Side-chain changes in a nanobody designed against a putative transcriptional regulator

The surface covered by this nanobody brought together the end of a helix, the loop following it, and neighbouring strands with a turn. It belonged to a putative transcriptional modulator/regulator, possibly represented by just one domain. All structures and binding outcomes described here came from computation, and none was measured. Numbering is sequential along each chain, without an antibody scheme.

Target sequence: MYTGKVRDTSVDPEDAMGTDRWVSTSMPYLTPREEGQGDAWGADAAAQGRRGTQRILHAGEVAAPAEVARLLGLAEGEAVVVRRRLILLDDRPNELTDTYYPVGIARGTGLAGTAKIPGGAVTLLARLGHVGAVVREDVIADNPDDEEREILLTAPDEPVLRLTRVTVDRKGRPLQVDRMVMPALSQRLRYEIAIGNGIG

Starting nanobody: QVQLQESGGGLVQAGGSLRLSCAASGSISGFLFLTWYRQAPGKQREWVATMFSDGTTLYASSVEGRFTLSRDNAKNTVYLQMNSLKPEDTAVYYCNLFTMAGDYWGQGTQVTVSS

Folding the sequences together gives this model.
């Protein structure tokens, strides 16, 4: 996915759009990384001269929330593995993310624990034979709840973006659901989409 | 857009069988999974079974061994074969198709199992 800025010599886009928004793209976080590479977030932030870190807030088996079960084709309340992370940019909260995995994929793996996963979760899944091929992303604007305001340190009346991603392997099987919450005043989601040739 | 129509419901005595159909108008290529739910009067909607696009099936414990999913791709139809029916299976049965483009619900078909 393309992440660079397009410049117009008549207008400085940073002045028009503000200078502090983080521009998020999806692709660096969807592909496995080589052994010895840092995590995708740290690398993405460093490429833009910023410091990206993350903390695991919780990991383990939980009863699937209703929406998660539906998106994975599972019974409501069925056990799934969750990893809840706080994503930090220059030591400030940038994103709160919950990633849910079916237990058939994640039980008994490093995904179920709080220890650092070398190379990241996507790389671990790939070593286990689970490689994403397509994602579905839904983005909505919403008001944060009280916990989200406290964790993300949102401004008064600041909305959030909620991004829900379902990752699907080449056989059409859901591998994971990500539910991400981002302060809207500090985030921009950018998508580069190749327009396919409609000639069949 | 995909539109779903359930059919095959009806009145049957306990121990009997019914086959429900969930037929899609339009292409269902790119579907990820199809789920049957049921809802009895005054109760919450309950998950029954899921068929994934790779052919894998999952069943609620209350129906496992009695209910079987199958599909006919030529007819864009998924079937729920319900055997050894019990009065507790009485409900409106709904199909839900989950695709990369969206979620689609049928309007439901009534199943009534008399004792």
């Amino acid at each position: 996915m393309y992440t660079g800025k397009v410049r117009d010599t008549s207008v400085d886009p940073e002045d028009a759009m503000g200078t502090d928004r983080w521009v998020s793209t999806s692709m660096p976080y969807l592909t496995p990384r080589e052994e010895g590479q840092g995590d995708a977030w740290g690398a993405d932030a460093a490429a833009q001269g910023r410091r990206g870190t993350q903390r695991i807030l919780h990991a383990g088996e939980v009863a699937a929330p209703a929406e998660v079960a539906r998106l994975l084709g599972l019974a409501e309340g069925e056990a799934v593995v969750v990893r809840r992370r706080l994503i930090l940019l220059d030591d400030r909260p940038n994103e709160l993310t919950d990633t849910y995995y079916p237990v058939g994929i994640a039980r008994g793996t490093g995904l179920a624990g709080t220890a650092k996963i070398p190379g990241g979760a996507v790389t671990l899944l790939a070593r286990l034979g689970h490689v994403g091929a397509v994602v579905r992303e839904d983005v909505i604007a919403d008001n944060p709840d009280d916990e989200e305001r406290e964790i993300l340190l949102t401004a008064p009346d600041e909305p959030v973006l909620r991004l829900t991603r379902v990752t699907v392997d080449r056989k059409g099987r859901p591998l994971q659901v990500d539910r991400m919450v981002m302060p809207a005043l500090s985030q921009r989601l950018r998508y580069e989409i190749a327009i396919g040739n409609g000639i069949g | 857009q995909v539109q779903l129509q359930e059919s095959g419901g009806g009145l049957v005595q306990a121990g009997g069988s019914l086959r429900l159909s969930c037929a899609a108008s339009g292409s269902i290529s790119g579907f990820l999974f199809l789920t049957w739910y049921r809802q009895a009067p005054g109760k919450q909607r309950e998950w029954v079974a899921t068929m994934f696009s790779d052919g894998t099936t999952l069943y609620a414990s209350s129906v496992e061994g009695r209910f079987t999913l199958s599909r006919d791709n030529a007819k864009n139809t998924v079937y729920l074969q319900m055997n050894s029916l019990k009065p507790e299976d009485t409900a409106v049965y709904y199909c839900n198709l989950f695709t990369m483009a969206g979620d689609y619900w049928g309007q439901g078909t009534q199943v009534t199992v008399s004792s």

In the starting model, binder L32 and F33 in CDR1 lay against target V168 and G172, and L71–G73 and P174, respectively. In CDR2, binder T50 and S53 hydrogen-bonded to the backbone of target G73 and K171, while binder F52 covered target G73, R173 and P174. CDR3 reached target L71 and V134–R136, with binder D103 forming salt bridges to target R70 and R136. Each mutant was built on, and compared with, the best design so far, termed the baseline.

1. F33M, F52W and M100Y together were predicted to be very harmful. The original binder residues had covered target L71–G73, R173, P174 and V134–R136, whereas the mutant could not be placed reliably. With all three CDRs altered, no single change could be blamed.

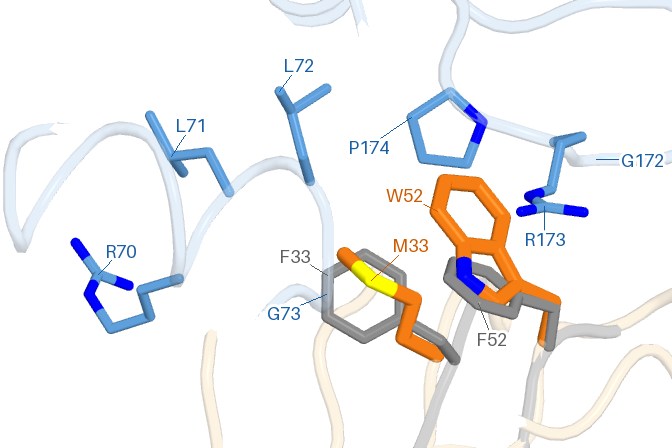
F33M and F52W overlaid on the earlier pose near target L71–G73, R173 and P174, with old side chains gray, new ones orange and target residues blue. Each close-up shows one of several predicted models, with close polar atoms joined by dashes; the text counts only contacts that most of the models share.

2. Combining F52W, D54Y and T56Q in CDR2 scored far below the baseline and left the binding mode uncertain. Binder D54 and T56 had only grazed the target around R173, while binder F52 sat firmly against it. Enlarging all three side chains may have crowded this turn.

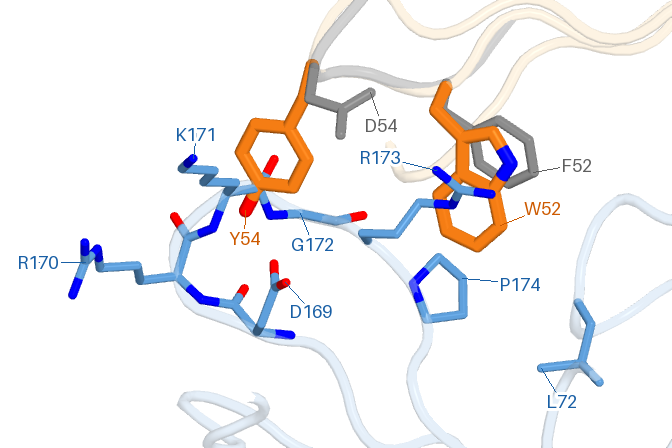
F52W and D54Y overlaid on the earlier pose beside target K171–P174.

3. F52Y with L58N was expected to help, and the mutant became the baseline. Binder Y52 kept its ring against target R173 and P174 and added hydrogen bonds to the backbone of target L72 and G73. Binder position 58 remained peripheral, its light contact shifting from target G73 and L74 to L74 and E78. The new hydroxyl offered a plausible explanation, although neither change was tested alone.

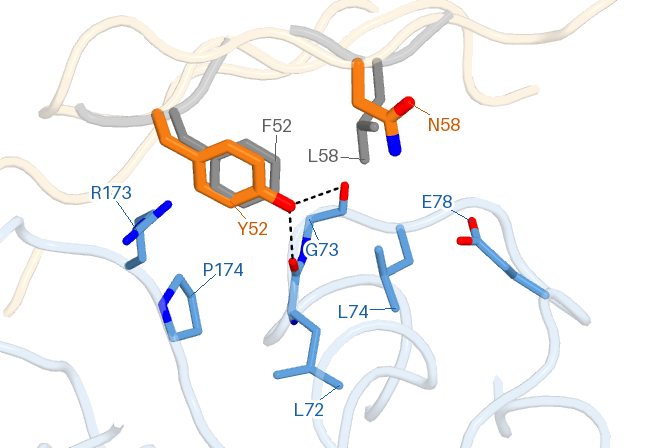
F52Y and L58N with target L72–L74, E78, R173 and P174.

4. S53A scored above the baseline and was carried forward. Binder S53 had hydrogen-bonded to the backbone of target K171, whereas alanine merely brushed target K171 and G172. The contacts did not explain the gain, but the serine's bond appeared dispensable.

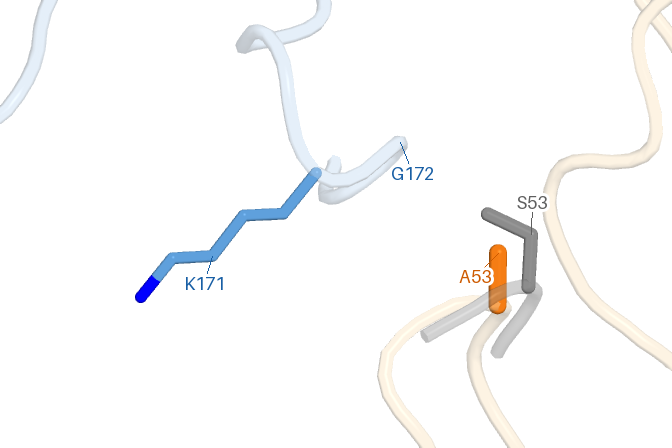
S53A beside target K171 and G172.

5. The pair F33S and D54K was expected to hurt badly. Binder F33 had covered target L71–G73 and P174, but serine kept no stable contact. The nanobody adopted another pose, with binder K54 against target E150 instead of near K171 and R173. Lost hydrophobic surface or a positive charge facing basic residues could have driven the move.

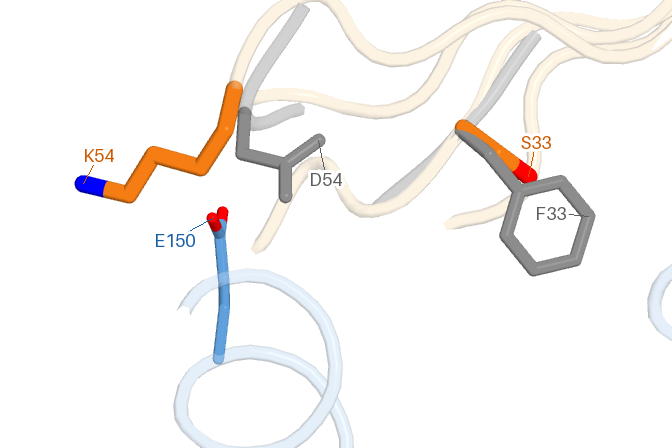
F33S and D54K with target E150, the old binder overlaid on the new pose.

6. L32T and F33Q, both in CDR1, were predicted to be harmful. Binder T32 only skimmed target V168 and G172, where leucine had packed, and binder Q33 exchanged the ring's packing for hydrogen bonds to the backbone of target R70 and G73. Binder T50 lost its bond to target G73, although binder W47 and N58 gained contacts there and binder M100 reached target V168. These gains apparently did not repay the loss of nonpolar contact.

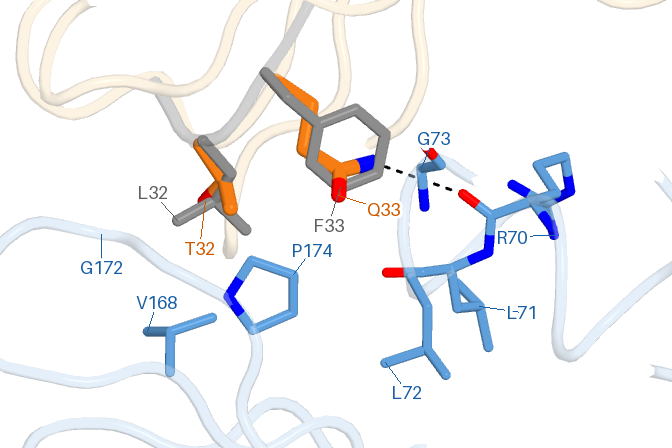
F33Q and L32T among target R70–G73, V168, G172 and P174.

7. A mutant carrying A53P, D54S and G102L scored far below the baseline, with no dependable placement. The original residues had made only marginal contacts, binder A53 and D54 with target K171–R173 and binder G102 with target R136. Introducing proline or removing glycine may have distorted the loops themselves.

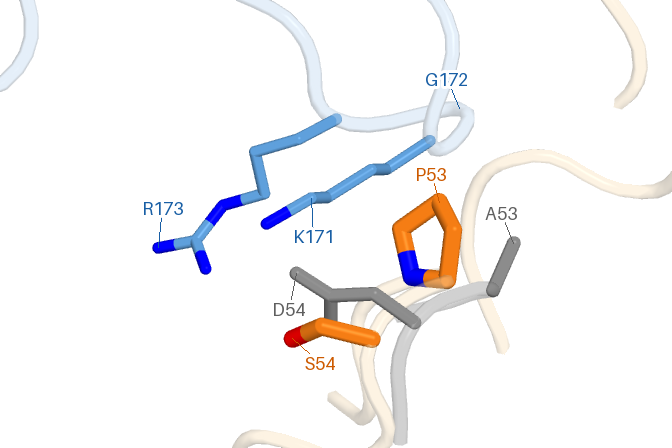
D54S and A53P overlaid on the earlier pose next to target K171–R173.

8. F33N, D54N and F98L were jointly predicted to be very harmful, and no credible complex emerged. The mutant removed the binder rings that had met target L71 from CDR1 and CDR3, along with the negative charge near target K171 and R173. Their separate costs were unresolved.

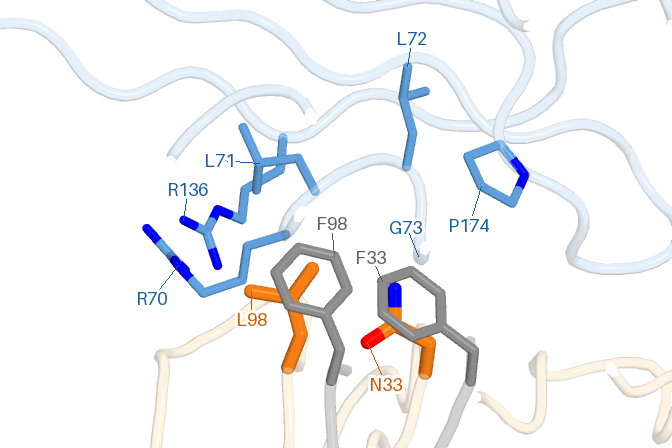
F33N and F98L near target R70–G73, R136 and P174.

9. Y52P alone was expected to hurt severely. Binder Y52 had both bonded to the backbone of target L72 and G73 and rested against target R173 and P174; with proline, the nanobody had no well-defined position. Proline lacks the aromatic ring and restricts the backbone, and either property could have mattered.

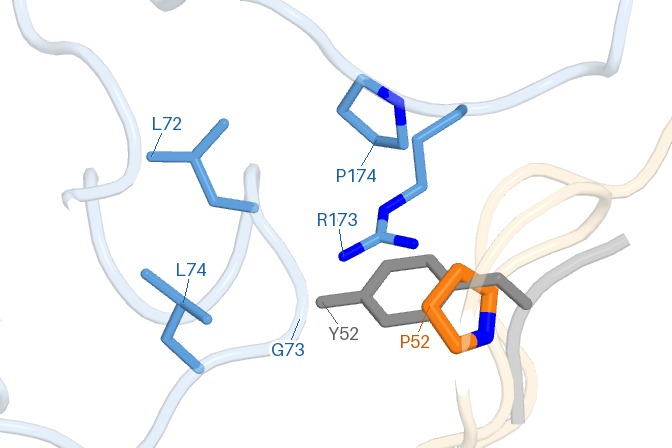
Y52P overlaid on the earlier pose between target L72–L74 and R173–P174.

10. Together, F33L, Y52F and F98I were predicted to be harmless, scoring about level with the baseline, which was retained. Binder F52 kept the ring contacts without the hydrogen bonds, L33 made looser contact than phenylalanine, and I98 met target R70 and L71 instead of L71 and R136. Binder A53 and D54 settled against target G172 and K171, respectively, while binder L32 left target G172 and binder T50 lost its hydrogen bond. The tyrosine hydroxyl was thus not essential in this combination.

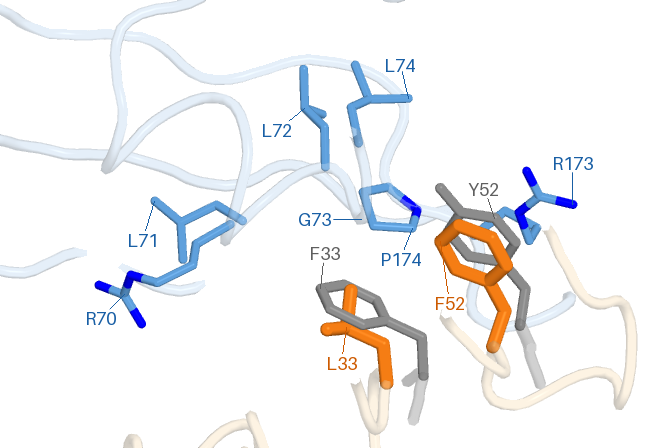
Y52F and F33L with target R70–L74, R173 and P174.

11. With L32V, Y52Q and F98R, the nanobody scored far below the baseline. Its pose changed: binder V32 had no lasting contact where leucine had met target V168 and G172, and binder Q52 bonded to the backbone of target R170 instead of L72 and G73. Binder R98 bonded to the backbone of target L71 but lay near target R136, so charge repulsion may have compounded the loss of the aromatic rings.

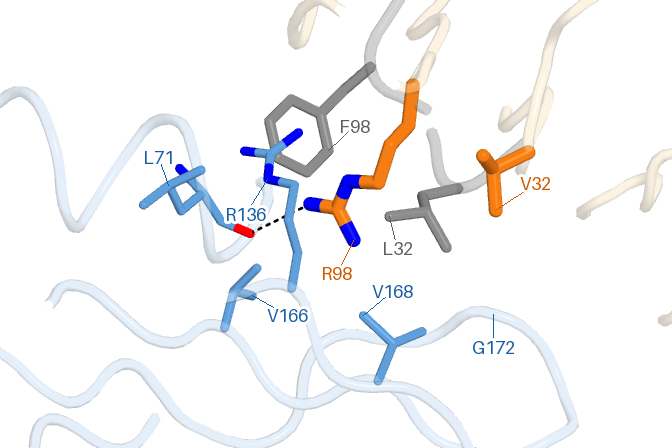
F98R and L32V near target L71, R136, V166, V168 and G172.

12. L32V, F33V and F98W were predicted to be helpful as a set, and all entered the baseline. Binder W98 kept contact with target L71, bonded to its backbone, and reached target V166 in place of R136. Binder V32 traded target G172 for P174 while retaining V168, and binder V33 held target G73 and P174 but released L71 and L72. Smaller CDR1 residues may have made room for the indole, though no change was isolated.

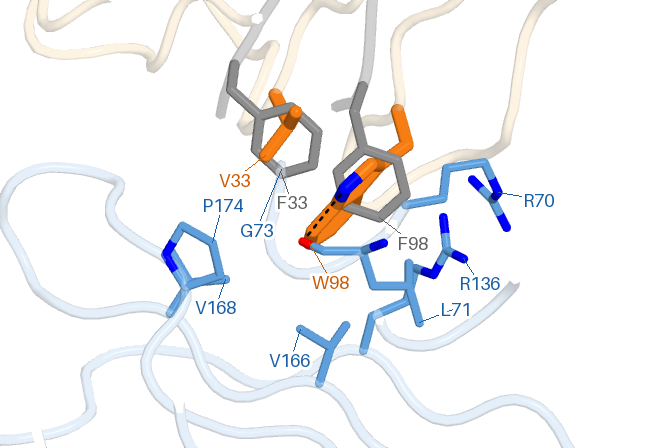
F33V and F98W among target R70, L71, G73, R136, V166, V168 and P174.

13. W98L with D103G was expected to hurt considerably. Binder L98 still touched target L71, but lost the backbone bond and the contact with target V166. Glycine abolished the salt bridges from binder D103 to target R70 and R136, and binder D54 no longer lay against target R173. Either CDR3 change could have contributed.

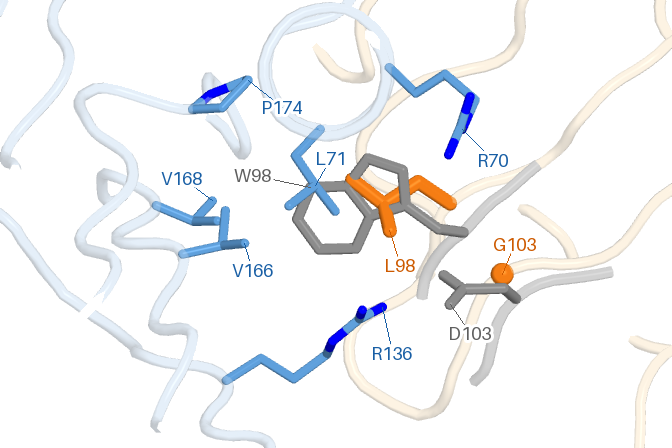
W98L and D103G with target R70, L71, R136 and V166.

14. A53L was predicted to be neutral and was not adopted. Binder L53 rested on target G172, which alanine had only brushed along with K171. The position apparently had room for a larger side chain but offered little reward for it.

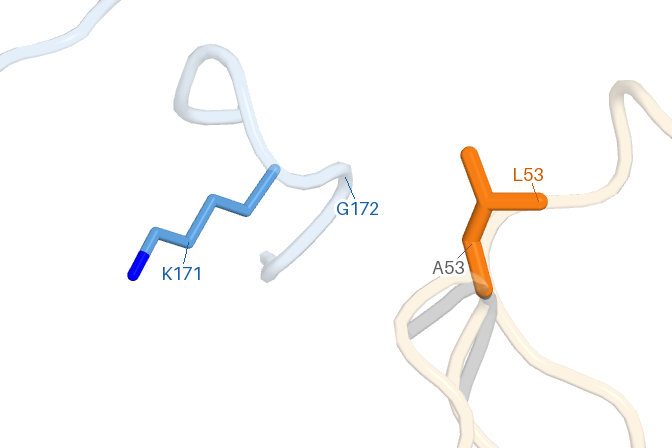
A53L beside target K171 and G172.

15. Pairing V32I with D103L scored far below the baseline and gave no trustworthy pose. Binder V32 had fitted against target V168 and P174, and binder D103 had paired with target R70 and R136. Losing that charge seemed a likelier cause than adding a carbon at position 32, although the effects were not separated.

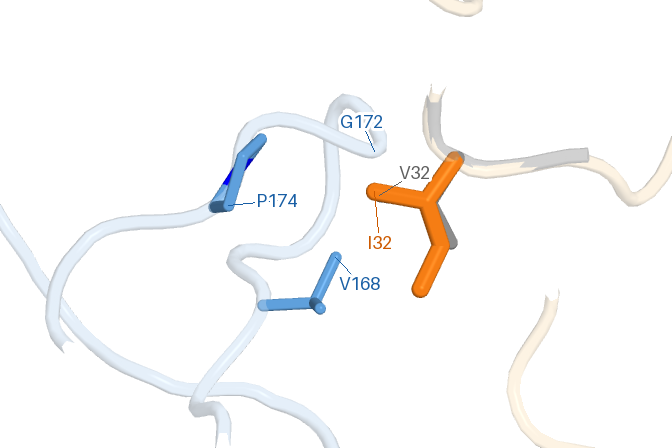
V32I overlaid on the earlier pose near target V168, G172 and P174.

16. V33I and Y52M were predicted to be strongly harmful, leaving the nanobody's placement unresolved. Binder V33 and Y52 had both contacted target G73 and P174. Methionine could supply neither the flat ring nor the hydroxyl of tyrosine, and isoleucine may have crowded the shared site.

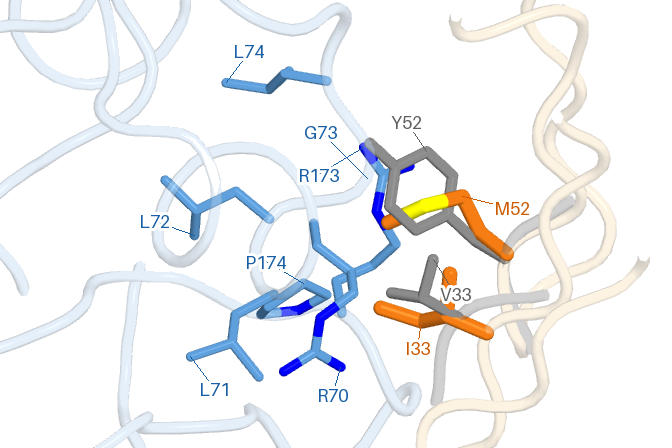
Y52M and V33I overlaid on the earlier pose near target R70–L74, R173 and P174.

17. The single change D103R was expected to hurt greatly. The salt bridges from binder D103 to target R70 and R136 were no longer possible, and no reliable complex was obtained. A positive side chain facing these arginines was probably repelled, a reading consistent with the poor results of the mutants carrying glycine or leucine here, which also lacked the acid.

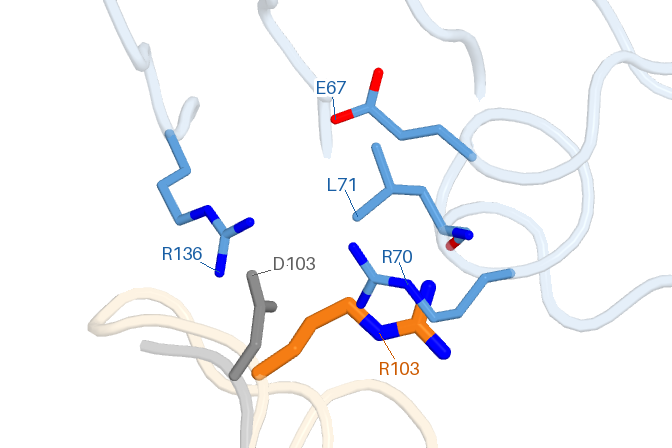
D103R overlaid on the earlier pose with target E67, R70, L71 and R136.

The best design was mutant 12, which carried L32V, F33V, F52Y, S53A, L58N and F98W. It scored far above the starting nanobody, and its interface was predicted with confidence.

Final nanobody: QVQLQESGGGLVQAGGSLRLSCAASGSISGFVVLTWYRQAPGKQREWVATMYADGTTNYASSVEGRFTLSRDNAKNTVYLQMNSLKPEDTAVYYCNLWTMAGDYWGQGTQVTVSS

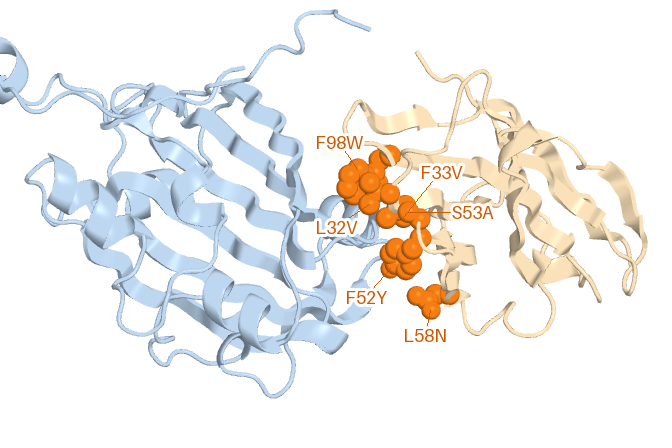
The final complex, with the target pale blue, the binder pale orange and side chains differing from the start as orange spheres.

The predictions favored an acid at binder position 103, facing target R70 and R136, and an aromatic ring at position 52 against target G73, R173 and P174, preferably tyrosine, which also bonded to the target backbone. Around target L71, V166, V168 and P174 they favored nonpolar side chains, the best combination being valines at binder positions 32 and 33 with tryptophan at 98. Position 53 did better with alanine than serine and tolerated leucine.

Unchanged residues completed the modelled interface. Binder W47 and T50 held target G73–A75, binder T99, M100 and G102 met target V134–R136, and binder N96 touched target R70. Binder R45 and D54 formed salt bridges with target E76 and R173, respectively.

The clearest changes to avoid, each tested alone, were arginine at binder position 103 and proline at 52. On the weaker evidence of combined changes, the predictions also disfavored polar residues at 32 and 33, tryptophan or non-aromatic residues at 52, positive charge at 54 or 98, and neutral residues at 103.